# Designing an antibody Fv against ribosomal protein uL23

The binder covered a surface of β-strands, flanked by helices and loops, on large ribosomal subunit protein uL23 from the Patescibacteria group. Lysines and arginines made this surface strongly basic, with valines, alanines and tyrosines lying among them.

Target sequence: MASLNLKPNNVLLRPRITEKAALGADKSNVYVFEVMPSATKKSISASVHEVYGVRPVKVRVAVMPSKQVFVRGKKGIKSGGKKAYVYLKKGDKIELV

Starting Fv: VH: EVKLHQSGAELVNPGASVKISCKAPGYTSTLYMIEWVKQRPGHGLEWIGEILLAEGLTNYNEKFKDKATFTADTSSNTAYMQLSSLTSDDSAVYYCAKFMPYYWGQGTTVTVSS VL: DIELTQSPSSMYASLGERVTITCKASQDIDWRLNWFQQKPGKSPKTLIYHASSLQDGVPSRFSGSGSGQDYSLIISSLEFEDMGIYYCLQLYDDTETFGGGTKLELK

Backbone model:
Amino acid sequence: MASLNLKPNNVLLRPRITEKAALGADKSNVYVFEVMPSATKKSISASVHEVYGVRPVKVRVAVMPSKQVFVRGKKGIKSGGKKAYVYLKKGDKIELV
Amino acid sequence: EVKLHQSGAELVNPGASVKISCKAPGYTSTLYMIEWVKQRPGHGLEWIGEILLAEGLTNYNEKFKDKATFTADTSSNTAYMQLSSLTSDDSAVYYCAKFMPYYWGQGTTVTVSS
Amino acid sequence: DIELTQSPSSMYASLGERVTITCKASQDIDWRLNWFQQKPGKSPKTLIYHASSLQDGVPSRFSGSGSGQDYSLIISSLEFEDMGIYYCLQLYDDTETFGGGTKLELK
């Protein structure tokens, strides 16, 4: 699993490419990332600008809840995470491949 | 032309609730935002809040958090806003708008009888 | 909440005139500003997003500029159809806020 943490203050962990494909690319310009739990809308905007050279139009954050899991028949907790929805203006792109 | 379609005008009694629908046309989408806006006559535009359809993720203007409740049906690309405990101050035109690309609904007039 | 102060609150202008409407934010909003036009009895129409990006289908006589706290909507040559009320909106903060509007009337 590759990390996108290429800069000291980068809060972007990894892209979520499959969620981007839910839209026709020409109709909405939104990118989804897993981000550090400490990430804020401001730090995510700064990281996207620093890493990809684009300024987001809007950023929204969703918390992915923790889940109960079973490992070798024993009950445990898998930590959740944080997702960011990063909206870009027409013509701006983030190259993920 | 892409337009959002809102439900029709409502005439309601004080204290009642109303639910306004906002339908995006003919494509599947799980990742766009629907914005809700209020306009009283002579008062300009007021942002109520927004919903991300895919997640049901809501963000409310604090002024409206006890007044408005957003829901969505992703299978029909329809967002809903319920207004509760209606008073005459809630009489207004309510708009929905898709965030990007930007398209506005035609507006829904809510009239709360006095 | 971030306050937006639009200036002027109303104005008169002649056909062909260059019109400038301003929107001042109470703090730096880093280009997260949209402009809308509303004609009487109609839904708002998006003109400009992200301070300077023109919405598809909007005439090129409209442009937006600014940064930080200070933003402007410019109509390079006023047309009859441009009469109406213009609003700015900031979307930097969790709570988005509209400016008070600028009514543009024919002189």

Residues are numbered sequentially along each chain, not by an antibody scheme, and binder residues are labeled heavy or light. All structures were predictions, and every outcome was computed from their interfaces rather than measured. Each round mutated the current lead, the best design up to that point, and was judged against it.

## Round 1: heavy Ala54→Ser / light Trp31→Tyr

Computed binding went up with this pair of mutations. In CDR-L1, light Tyr31 lay against target Arg55 as the tryptophan had, while heavy position 54 made no lasting contact before or after. Elsewhere, heavy Lys98 and Pro101 gained contacts with target Asp26, and light His50 stopped packing against target Arg55. Neither mutation could be credited alone, and both were carried into the new lead.

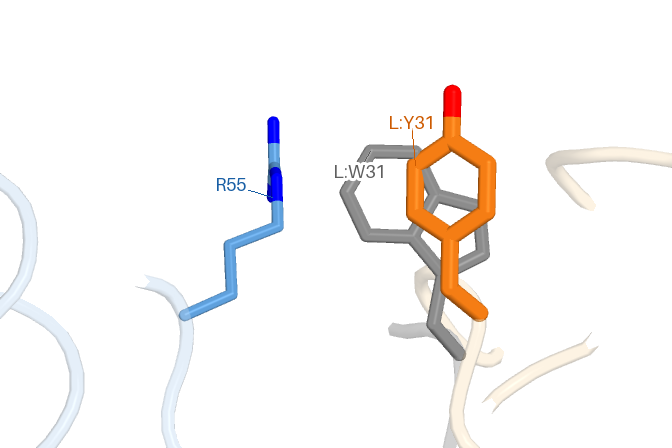
Light Trp31→Tyr beside target Arg55, with the old side chain in gray, the new one in orange and the target in blue. Only one of the repeated predictions is pictured each time, with dashes for its possible hydrogen bonds; the discussion ignores those that don't recur across predictions.

## Round 2: heavy Glu50→Trp

This mutation was predicted to destabilize the complex severely and was dropped. Heavy Glu50, in CDR-H2, had formed salt bridges with target Lys58 and Arg60. The variant could not be placed reliably on the target, so its contacts were unknown. Losing a carboxylate between two positive groups was a likely cause, and the bulky indole may have added crowding.

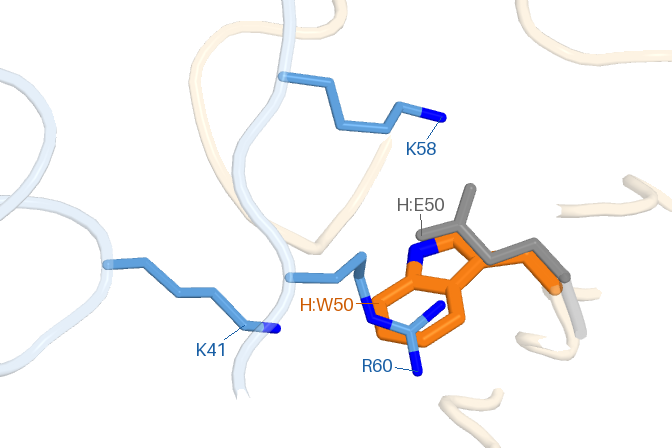
Heavy Glu50→Trp, laid onto the earlier design's pose, with target Lys41, Lys58 and Arg60.

## Round 3: heavy Tyr27→Lys / heavy Tyr103→Leu

The double mutant came out behind in the prediction, and the lead stood. Heavy Tyr27, in CDR-H1, had only grazed target Leu23, whereas heavy Tyr103, in CDR-H3, had hydrogen-bonded to the backbone of target Ala25 and rested against target Asp26. Neither replacement kept a steady contact, and heavy Lys98 lost its links to target Asp26 and Ser28. Leucine lacks tyrosine's hydroxyl and reach, which may explain the result, although the two mutations were not separated.

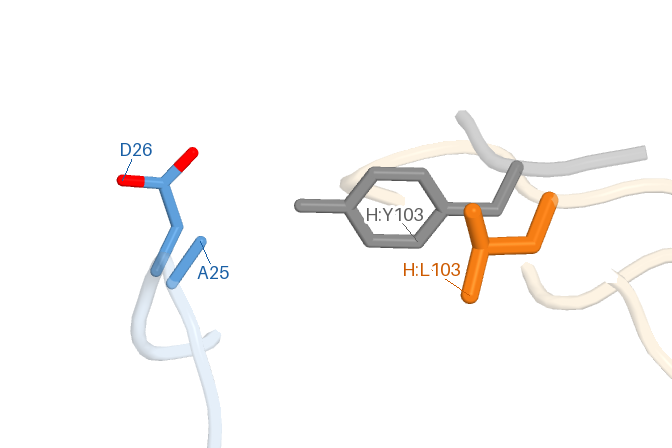
Heavy Tyr103→Leu near target Ala25 and Asp26.

## Round 4: heavy Met33→Trp

Tryptophan at this CDR-H1 position was computed to be favorable and joined the lead. The methionine had packed against target Arg60 and Tyr87. Heavy Trp33 kept both contacts, reached target Lys58 and added a hydrogen bond to target Tyr87. A broad, flat ring plausibly suited the long aliphatic stems of lysine and arginine.

The light chain also gained packing against target Arg55 and Val57. Meanwhile, heavy Lys98 let go of target Asp26, and heavy Glu55 lost its packing against target Tyr85.

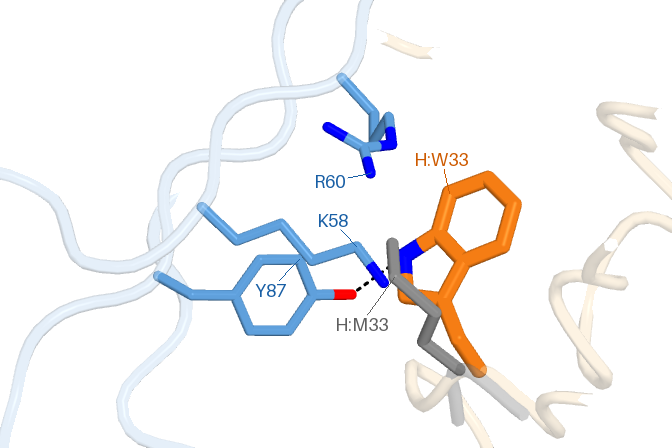
Heavy Met33→Trp among target Lys58, Arg60 and Tyr87.

## Round 5: light Tyr49→Arg / light Asp56→Gln

By the score, this variant was far inferior to the current lead, and it was discarded. Light Tyr49, a framework residue, had lain against target Val57 and Lys89 and hydrogen-bonded to the backbone of target Lys90. Light Asp56, in CDR-L2, had formed a salt bridge with that same Lys90. No dependable binding mode emerged for the variant. Adding a positive charge and removing a negative one beside two lysines probably hurt, though each mutation's share was unknown.

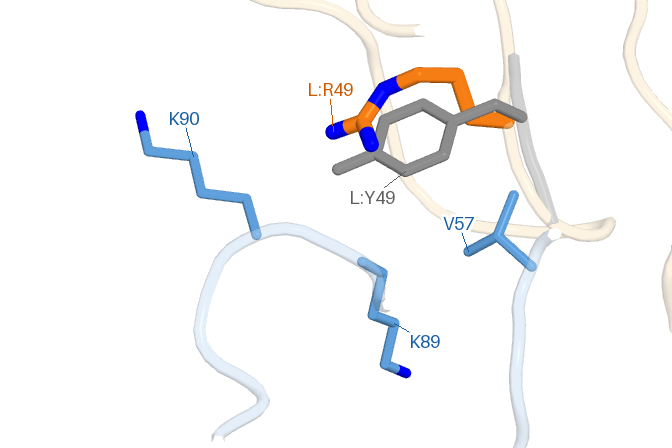
Light Tyr49→Arg, overlaid on the earlier design's pose, with target Val57, Lys89 and Lys90.

## Round 6: heavy Glu55→Asp

Shortening this CDR-H2 side chain left computed binding about level, so the lead kept glutamate. Both acids formed a salt bridge with target Lys83 and a hydrogen bond with target Tyr85. The site apparently accepted a carboxylate at either length.

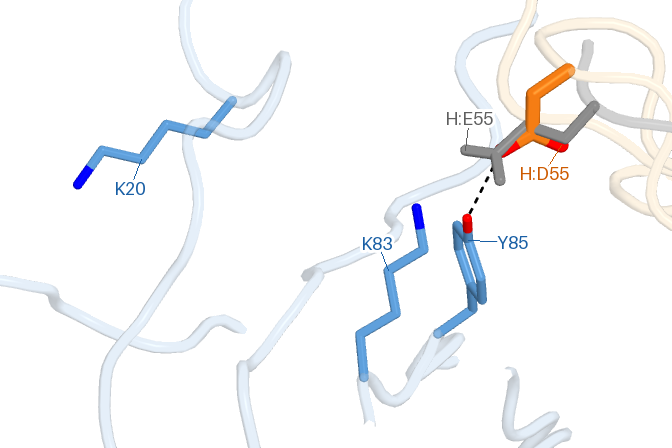
Heavy Glu55→Asp with target Lys20, Lys83 and Tyr85.

## Round 7: light Leu91→Ile

This CDR-L3 mutation roughly tied with the lead in the prediction and was not adopted. Like leucine, isoleucine packed against target Lys58 and hydrogen-bonded through its own backbone to target Arg60. It also touched target Val57, but that extra contact brought no evident benefit.

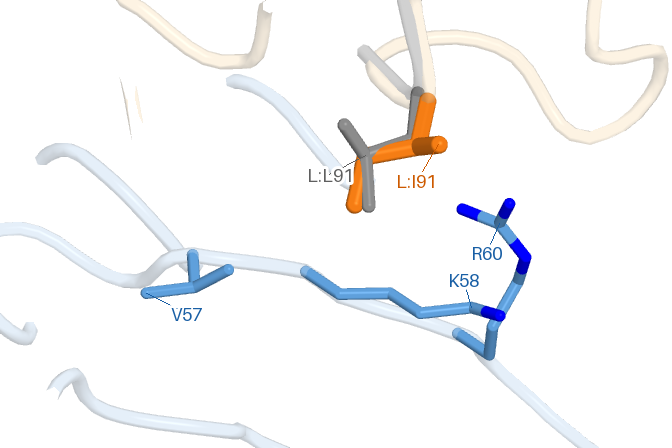
Light Leu91→Ile beside target Val57, Lys58 and Arg60.

## Round 8: heavy Met100→Pro

Proline in CDR-H3 was predicted to stabilize the complex, and the variant became the current lead. Heavy Met100 had leaned on target Val57, whereas the proline sat against target Ser28 and Tyr87. Light Tyr49 also lost its contact with target Val57. The compact ring may have fitted this spot better, or it may have steadied the loop by restricting the backbone.

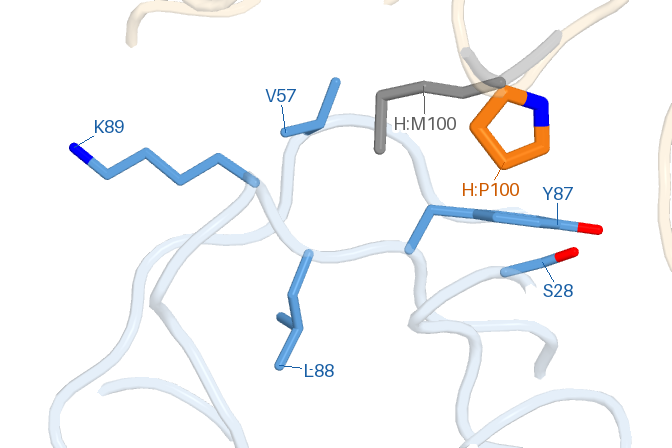
Heavy Met100→Pro with target Ser28, Val57, Tyr87, Leu88 and Lys89.

## Round 9: heavy Trp33→Met

Computed binding went down when the original methionine returned, so tryptophan stayed. Heavy Met33 touched only target Arg60, giving up the packing against target Lys58 and Tyr87 and the hydrogen bond to the latter. Light Tyr49, His50 and Leu91 lost hydrogen bonds too, although heavy Glu55 regained its packing against target Tyr85. The reversal agreed with round 4: tryptophan's predicted advantage persisted with heavy Pro100 in place.

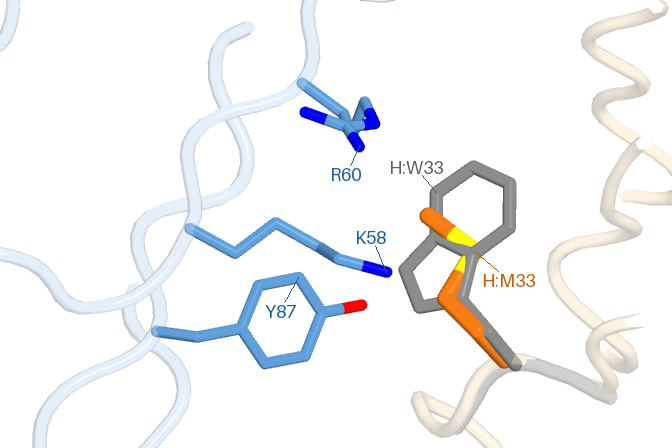
Heavy Trp33→Met among target Lys58, Arg60 and Tyr87.

## Round 10: heavy Leu57→Lys / light Asp93→Asn

Together these mutations were computed to be highly unfavorable, and neither was kept. Heavy Leu57, in CDR-H2, had made a nonpolar contact with target Ala62, and light Asp93, in CDR-L3, had hydrogen-bonded through its backbone to target Arg60. The variant's placement was too uncertain to read new contacts from. Both mutations made the binder more positive against a basic surface, a plausible cause that singled out neither one.

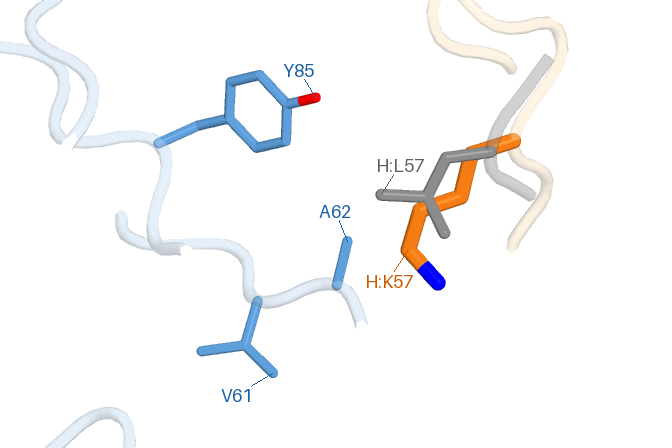
Heavy Leu57→Lys near target Val61, Ala62 and Tyr85.

## Round 11: heavy Trp33→Phe

Phenylalanine was about equal to tryptophan by the score, and the lead was unchanged. Heavy Phe33 still packed against target Lys58, Arg60 and Tyr87, but lacked the hydrogen bond to Tyr87. Heavy Glu55 again picked up packing against target Tyr85. Taken with the methionine results, this suggested that aromatic packing mattered most at heavy position 33 and that the hydrogen bond was dispensable.

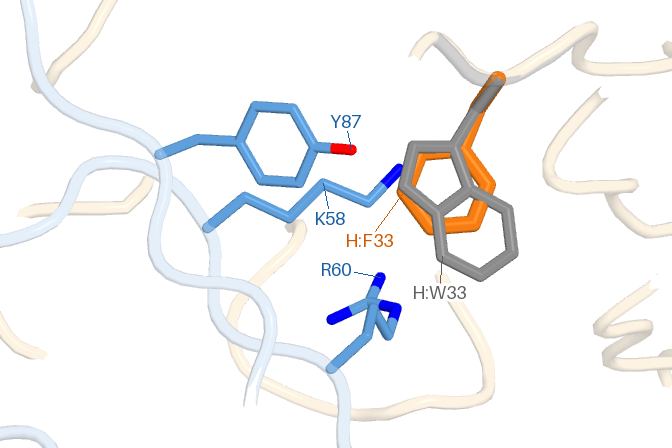
Heavy Trp33→Phe among target Lys58, Arg60 and Tyr87.

## Round 12: heavy Phe99→Tyr / light Asp94→Arg

This pair came out far behind in the prediction and was set aside. Heavy Phe99, in CDR-H3, had nestled against target Val57, Lys58 and Tyr87. Light Asp94, in CDR-L3, had formed salt bridges with target Lys41 and Arg60. The variant gave no trustworthy model of the complex. Charge reversal beside two basic residues seemed the likelier cause, but a cost from the added tyrosine hydroxyl could not be excluded.

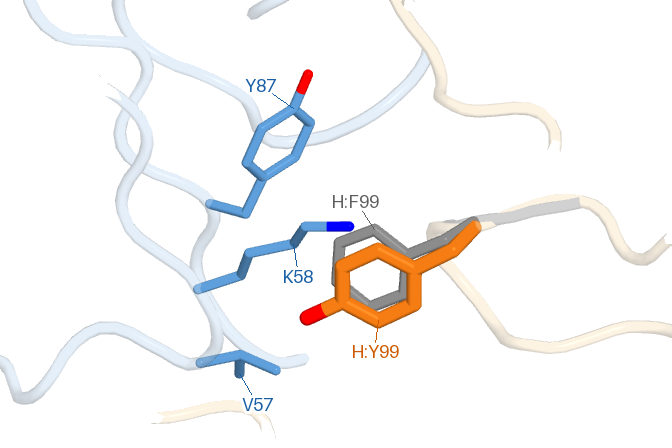
Heavy Phe99→Tyr, laid onto the earlier design's pose, with target Val57, Lys58 and Tyr87.

## Round 13: heavy Glu50→Leu

With leucine here, computed binding went down sharply, and the lead retained glutamate. Leucine could not replace the salt bridges to target Lys58 and Arg60, and the variant had no well-defined position on the target. Since both leucine and the much larger tryptophan fared badly, the missing negative charge was a more convincing explanation than bulk alone.

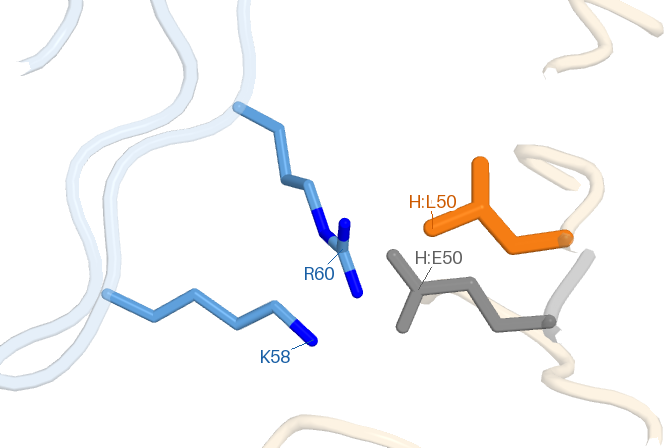
Heavy Glu50→Leu beside target Lys58 and Arg60.

## Round 14: heavy Ser29→Thr

This CDR-H1 mutation was computed to be roughly neutral and was not carried forward. Serine had packed against target Leu23, which threonine only brushed. Heavy Glu55 gained packing against target Tyr85, and light His50 gained a hydrogen bond to the backbone of target Arg55. These small shifts may have offset one another or simply mattered little.

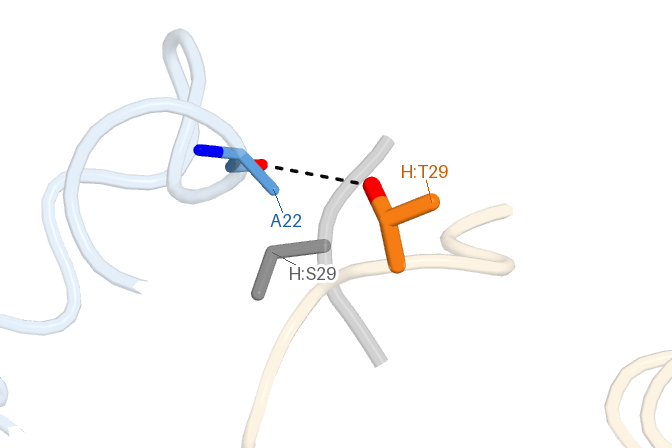
Heavy Ser29→Thr near target Ala22, with the old binder laid onto the new pose.

## Round 15: light Asp93→Arg

Reversing this CDR-L3 charge was predicted to destabilize the complex greatly, and aspartate stayed. Light Asp93 had hydrogen-bonded to target Arg60 through its backbone, which arginine could in principle also do, so that contact alone did not explain the result. The variant could not be positioned with confidence. Repulsion from nearby basic target residues was a reasonable inference, consistent with round 10, where this acid was also removed.

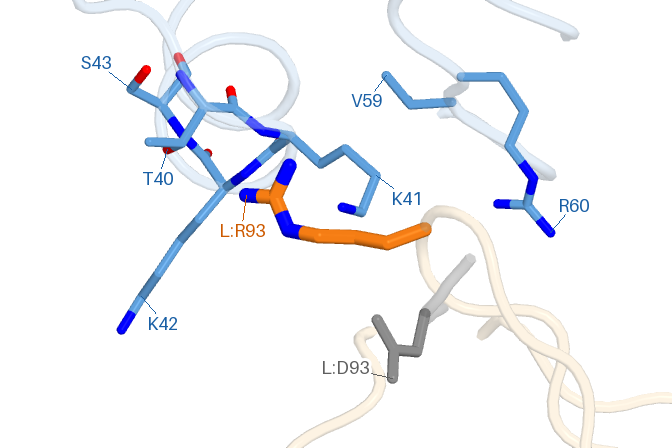
Light Asp93→Arg, overlaid on the earlier design's pose, with target residues including Lys41, Lys42 and Arg60.

## The final design and what the target favored

The best design was the lead from round 8, carrying heavy Met33→Trp / heavy Ala54→Ser / heavy Met100→Pro / light Trp31→Tyr. It came out far ahead of the start in the prediction, although confidence in its modeled interface was only moderate.

Final Fv: VH: EVKLHQSGAELVNPGASVKISCKAPGYTSTLYWIEWVKQRPGHGLEWIGEILLSEGLTNYNEKFKDKATFTADTSSNTAYMQLSSLTSDDSAVYYCAKFPPYYWGQGTTVTVSS VL: DIELTQSPSSMYASLGERVTITCKASQDIDYRLNWFQQKPGKSPKTLIYHASSLQDGVPSRFSGSGSGQDYSLIISSLEFEDMGIYYCLQLYDDTETFGGGTKLELK

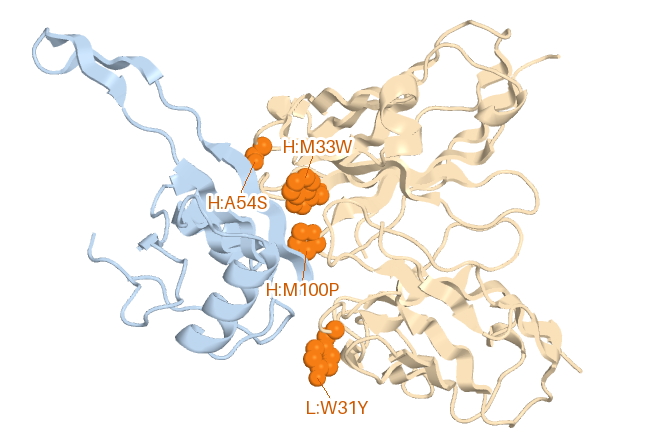
The final complex, with the target in pale blue, the binder in pale orange and the side chains that differ from the start as orange spheres.

The predictions favored an acidic binder surface facing this basic target. The clearest case was heavy Glu50, which paired with target Lys58 and Arg60, supported by heavy Glu35 and light Glu96. Light Asp93 and Asp94 lay by target Arg60, and light Asp56 met target Lys90, though the last two acids were changed only in double mutants. At heavy position 55, either glutamate or aspartate served opposite target Lys83.

Among these charges, the predictions favored an aromatic ring, tryptophan or phenylalanine, at heavy position 33, and proline over methionine at heavy position 100. Both positions joined heavy Phe99 in packing around target Tyr87. Conservative swaps were tolerated at heavy position 29 and light position 91. The changes to avoid were removing interface acids and placing positive side chains near the target's lysines and arginines: every variant that fell far behind in the prediction had lost an acidic residue at the interface.